User: The target is a DUF6894 domain-containing protein from Methylobacterium.

Target sequence: MQRYFFDLSAGAWQCRDDIGLILCSQDEIRAEATRTAIAFAGAGLSGADLSDLKVRVRDRAGEPVMTVSLALTVRGPEEPVRLGLAPRPARPRMVRAA

Starting nanobody, numbered sequentially: QVQLVESGGGLVQAGGSLRLSCAASGFTVSLNFMGWYRQAPGKQRELVAAIFDSGRTFYADFVKGRFTISRGNAKNTVYLQMNSLSVEDTAVYYCATDYDEGGGGGEMAYWGQGTQVTVSS

Predicted structure:
Amino acid sequence: MQRYFFDLSAGAWQCRDDIGLILCSQDEIRAEATRTAIAFAGAGLSGADLSDLKVRVRDRAGEPVMTVSLALTVRGPEEPVRLGLAPRPARPRMVRAA
Amino acid sequence: QVQLVESGGGLVQAGGSLRLSCAASGFTVSLNFMGWYRQAPGKQRELVAAIFDSGRTFYADFVKGRFTISRGNAKNTVYLQMNSLSVEDTAVYYCATDYDEGGGGGEMAYWGQGTQVTVSS
């Protein structure tokens, strides 16, 4: 059982945890780091650099313990699903579905 | 009904201090993530400081130890003490929470109307 500190970054934005929490297991540390990352992603969605959001956990001595990263991927519209006309992968030219 | 009402803004000389308040109703401040944000003209809204339900606090690097977020749980209120203010701190300051009555949101669900802070040189 030790005190752990959960520092955040999102691109150039940095935020140091000066209080920390006393936790007893790796599972508790992971859960809190994950909760921290998710809460901050929600807090920073307007204009935040979510592609580079990290929570770095350190112990009282400043030694790294764990890092949780969130990555948001935004893609264009999904491509239409082809209906029943795909050639077998090992052989043929691709054809457009009807 | 969830409401967040900011107060305490105003005009202040550079080097001065202000204390912002965010009075909350419809949910419990100490059980939720609370944040102070600011938006200057022509800039995106940016996080200034946050406090988690655990009491952990987070500050943007530009704060440089000048601001302190805190909460008064008996008054269901979040505060931002701002010291050593400079012209660059001029902005509308907003309080926000991730509280969600229906669950499942990943964004700040409620925002206050904002309070203007103007720092003159």

Expert: All structures and changes in binding here are predictions, not measurements.

User: Determine whether binding rises after the nanobody substitutions F33Q+F58Y.

Expert: No, predicted binding falls. CDR1 loses an aromatic ring and CDR2 gains a hydroxyl. Neither this design nor the start has a reliable pose, so contacts cannot explain the drop.

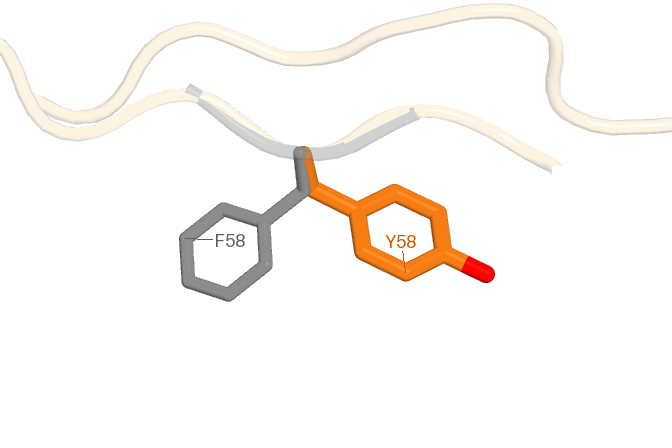
F58Y is shown with no target residue nearby; close-ups have old side chains gray, new ones orange and target residues blue. The close-ups each come from a single predicted structure, whose polar contacts are dashed; the text goes by what most predictions agree on, which may be fewer bonds.

User: Does R56G+F58M help or hurt?

Expert: It is predicted to hurt. CDR2 gives up a positive charge and a ring, and the binder's placement stays uncertain.

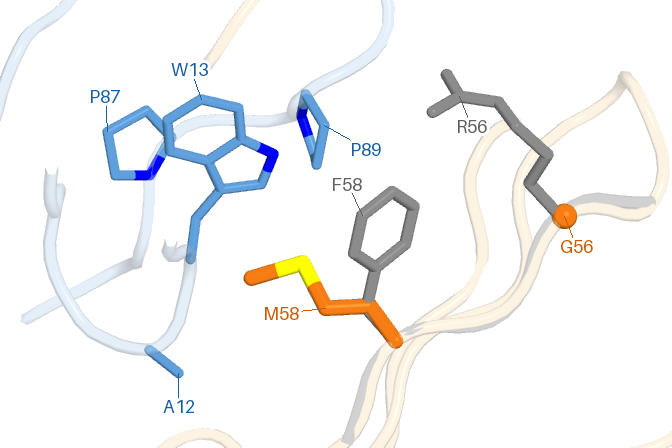
R56G+F58M with target A12, W13, P87 and P89.

User: True or false: F58L+M108G makes the nanobody a weaker binder.

Expert: True, modelled binding weakens. CDR2 and CDR3 both lose hydrophobic bulk, but there are no dependable contacts to interpret.

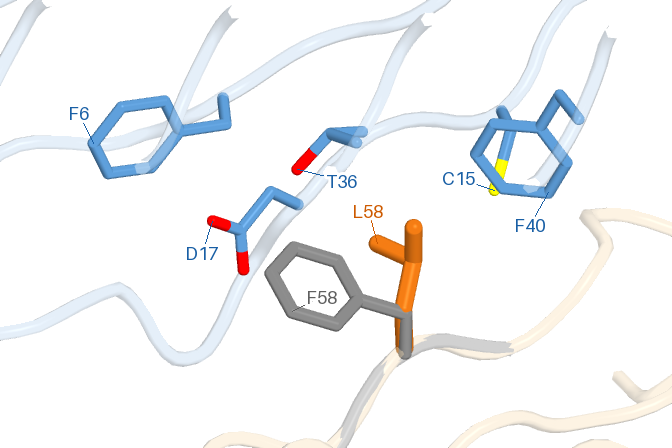
F58L with target F6, C15, D17, T36 and F40.

User: Does F52Y+G106S improve binding to the target?

Expert: No, it makes predicted binding worse. Adding a hydroxyl each to CDR2 and CDR3 leaves the pose unresolved.

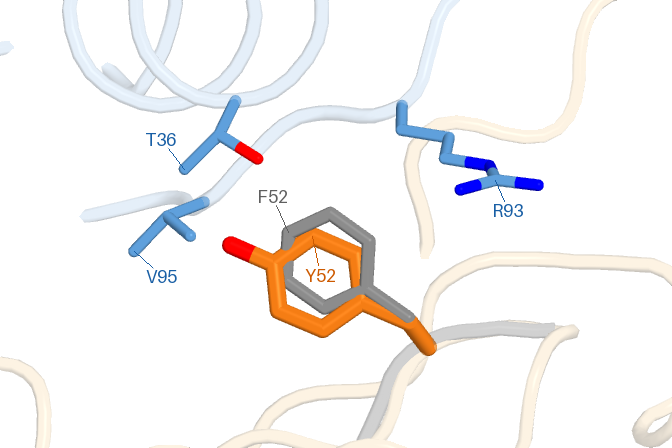
F52Y with target T36, R93 and V95.

User: Determine whether binding rises after F52W+R56E.

Expert: No, it is expected to fall. CDR2 gets a larger ring and a reversed charge, still without a clear binding site.

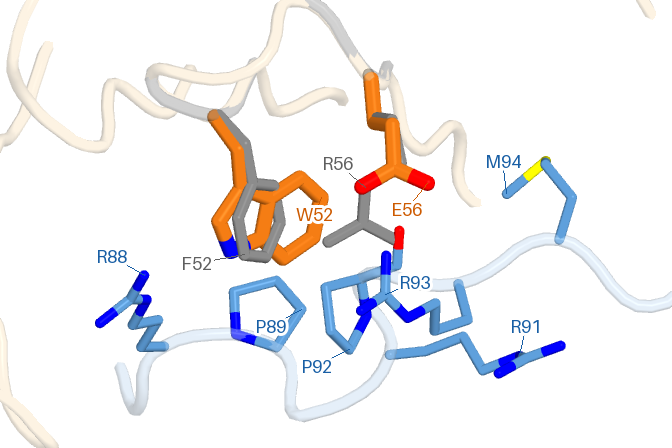
F52W+R56E with target R88, R91, R93 and their neighbors.

User: Does T57L+F58R help or hurt?

Expert: It hurts computed binding. One CDR2 position turns hydrophobic and the next becomes charged, with no trustworthy pose. The start remains the running best.

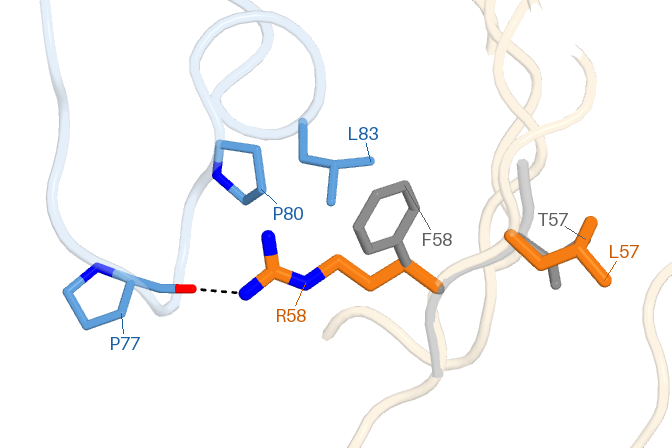
T57L+F58R with target P77, P80 and L83.

User: True or false: D53E+Y59P weakens binding.

Expert: False, predicted binding becomes far stronger, and this design is now the running best. A well-defined pose appears: in CDR2, E53 forms a salt bridge with target R35, while P59 grazes target C15. The longer acid may reach the arginine more easily, and replacing tyrosine may let CDR2 settle, but the two effects cannot be separated.

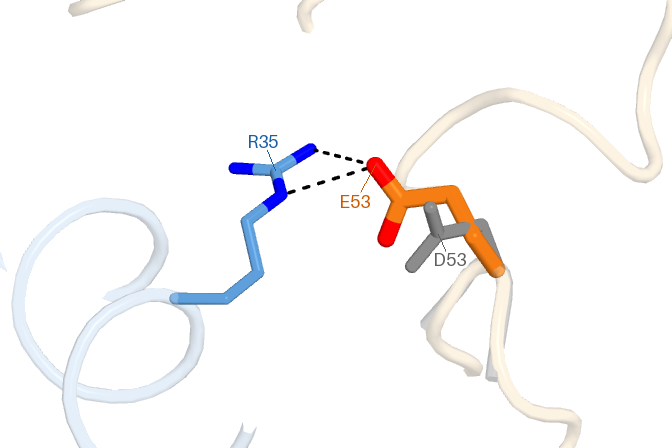
D53E with target R35.

User: Does R56W improve binding?

Expert: No, it makes modelled binding far worse. In the running best, CDR2's R56 lies against target F6, G20, L21 and E32, forming a salt bridge with E32 and a hydrogen bond to target T36. With tryptophan, the pose becomes uncertain, plausibly because a rigid, neutral ring cannot replace that charge pairing.

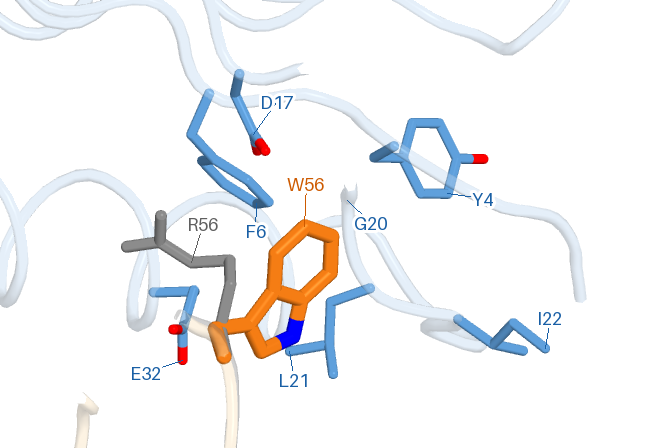
R56W overlaid on the earlier pose, with target F6, D17, L21 and E32.

User: Determine whether binding rises after R56Y+F58D.

Expert: No, predicted binding falls sharply, and no reliable pose remains. Besides losing the arginine, the binder loses F58, which rests against target L8, C15 and F40. Burying aspartate in that hydrophobic patch is probably costly, though either substitution could be responsible.

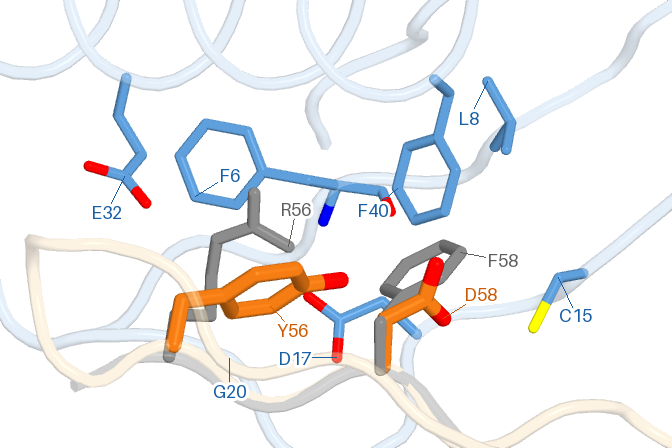
R56Y+F58D overlaid on the earlier pose, with target L8, C15, E32 and F40.

User: Does N32Q+P59D help or hurt?

Expert: Neither, according to the prediction, so the running best stays. In CDR1, N32 has no consistent target contact, whereas Q32 hydrogen-bonds to target R96, with no net benefit for the pair. Binder D59 brushes target C15 just as proline does, suggesting that proline itself is not essential.

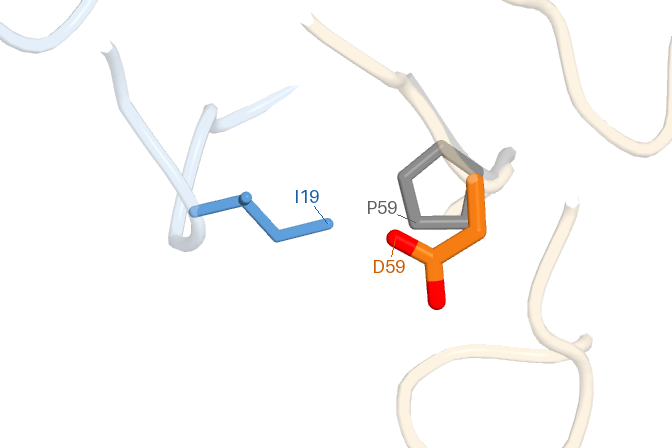
P59D with target I19.

User: True or false: R56Y+F58Y makes the nanobody a weaker binder.

Expert: True, it is predicted to become far weaker, and its placement is no longer clear. Position 58 keeps a ring, although its new hydroxyl may suit the hydrophobic patch poorly. Losing R56's salt bridge to target E32 is a likely cause shared with the other aromatic substitutions at 56.

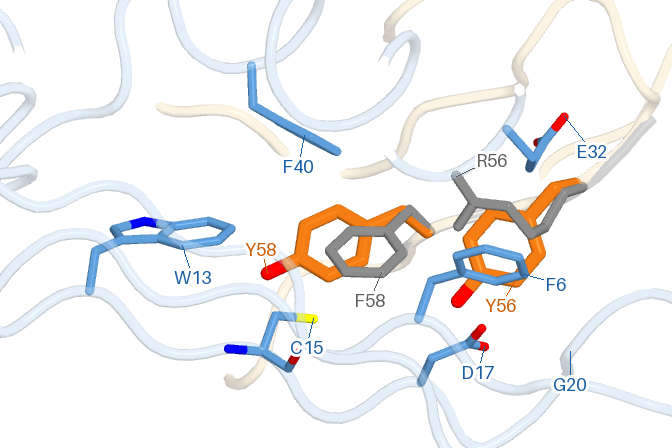
R56Y+F58Y overlaid on the earlier pose, with target C15, D17, E32 and F40.

User: Does S54E improve binding?

Expert: No, it is roughly neutral in the prediction and is not kept. CDR2's S54 touches target L21 and hydrogen-bonds to target E32. Glutamate keeps the L21 contact and gains a salt bridge with target R35, but sits near E32's like charge.

Elsewhere, binder L47 gains a backbone hydrogen bond to target W13, while binder D98 loses its bridge to R35. Binder R56 trades target F6 and T36 for I19 and lies near the positive R35. Gains and losses appear to cancel.

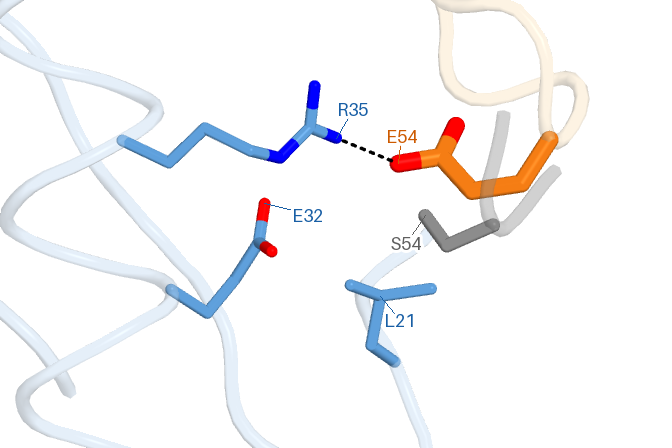
S54E with target L21, E32 and R35.

User: Determine whether binding rises after E107R.

Expert: Yes, predicted binding rises, making this the running best. This CDR3 position only skims target G42 before and after, so contacts do not explain the gain. Reversing the charge might improve longer-range electrostatics or the loop's shape.

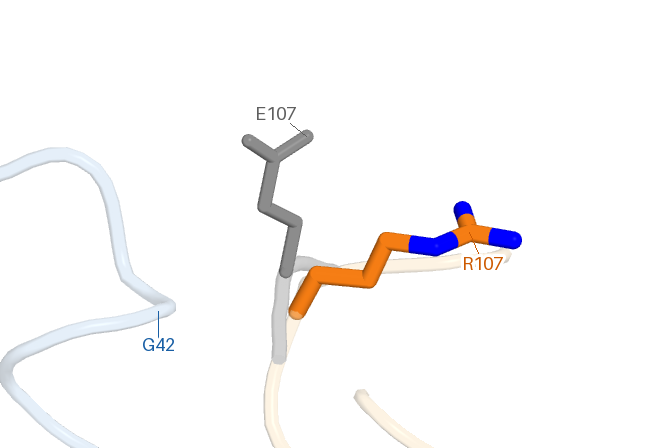
E107R with target G42.

User: Does A50R+S54G help or hurt?

Expert: It hurts modelled binding greatly, leaving no dependable pose. In CDR2, A50 sits against target F40 and S54 against target L21. A long, charged arginine probably cannot fit where alanine does, while glycine removes a side chain and may loosen the loop. Either could contribute.

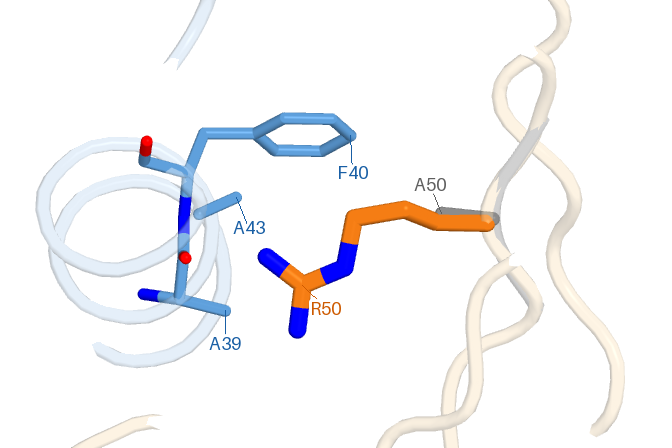
A50R overlaid on the earlier pose, with target A39, F40 and A43.

User: True or false: E53D+P59Y weakens binding.

Expert: True, restoring these starting residues makes predicted binding far weaker. Binder D53 still pairs with target R35, and position 59 trades light contact with target W13 and C15 for light contact with Q14, C15 and R16. However, the pose shifts, separating binder S54 from target L21, binder T57 from target I19, and binder D98 from R35. The E53 and P59 pair may therefore matter mainly for how the binder sits.

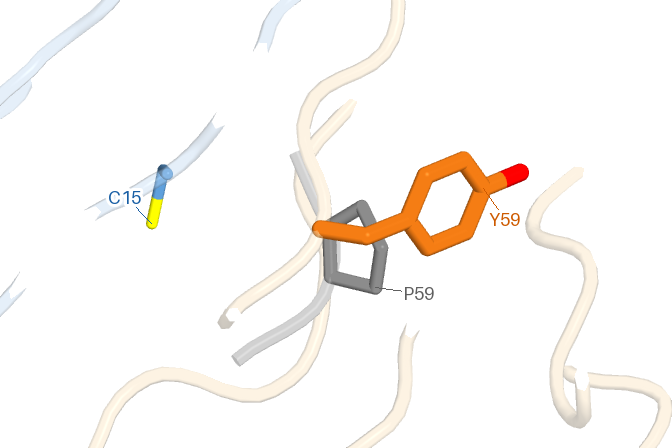
P59Y with target C15.

User: Does F52L+E101D improve binding?

Expert: Yes, computed binding improves, and this becomes the running best. CDR2's F52 contacts target R35, T36, A39 and F40, while the smaller leucine keeps only A39 and F40. CDR3 position 101 has no lasting target contact with either acid.

The pose shifts: binder R56 gains a salt bridge with target D17 and contact with L21, and binder L47 gains a backbone hydrogen bond to target W13. In exchange, binder Y37, E53 and S54 lose their respective interactions with target A43, R35 and L21. Leucine may allow a better fit, although E101D could also contribute.

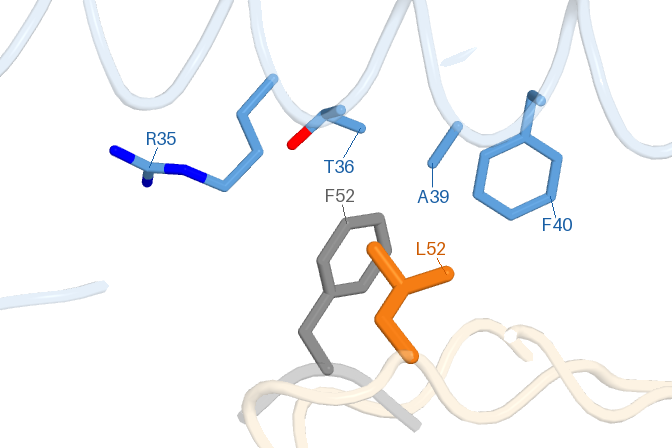
F52L with target R35, T36, A39 and F40.

User: Which design is best overall?

Expert: The one carrying F52L+D53E+Y59P+E101D+E107R, which has a confidently modelled interface and is predicted to bind far better than the start.

Its sequence: QVQLVESGGGLVQAGGSLRLSCAASGFTVSLNFMGWYRQAPGKQRELVAAILESGRTFPADFVKGRFTISRGNAKNTVYLQMNSLSVEDTAVYYCATDYDDGGGGGRMAYWGQGTQVTVSS

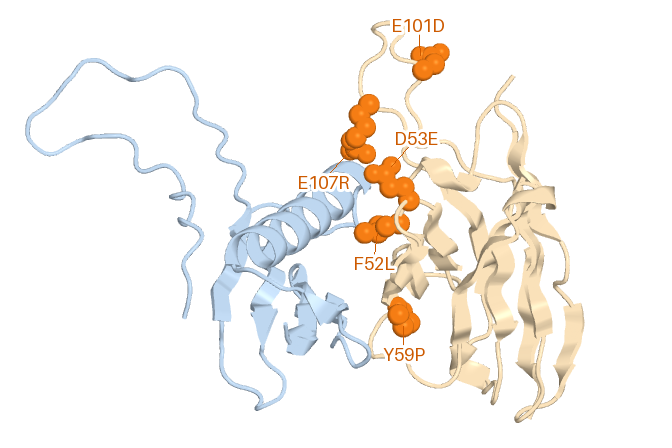
The final complex, with the target pale blue, the binder pale orange and side chains that differ from the start as orange spheres.

User: What does this target want from a binder?

Expert: The predictions favor hydrophobic side chains around target F40, supplied by binder F33, L47, a small A50, L52 and F58. Beside these, they favor arginine at 56, pairing with target D17 and E32 and hydrogen-bonding to T36.

Framework residues L47, A60, D61 and K64 hold target W13 through R16 by packing and hydrogen bonds involving the backbone, though no design varies them. In CDR3, D98 meets target A43, and arginine is preferred to glutamate at 107, beside target G42.

The predictions argue against replacing R56 or restoring D53 and Y59 together. From paired substitutions only, they also caution against a bulky charge at 50 and polar replacements for F58. An added hydrogen bond or salt bridge need not help, especially beside a like charge.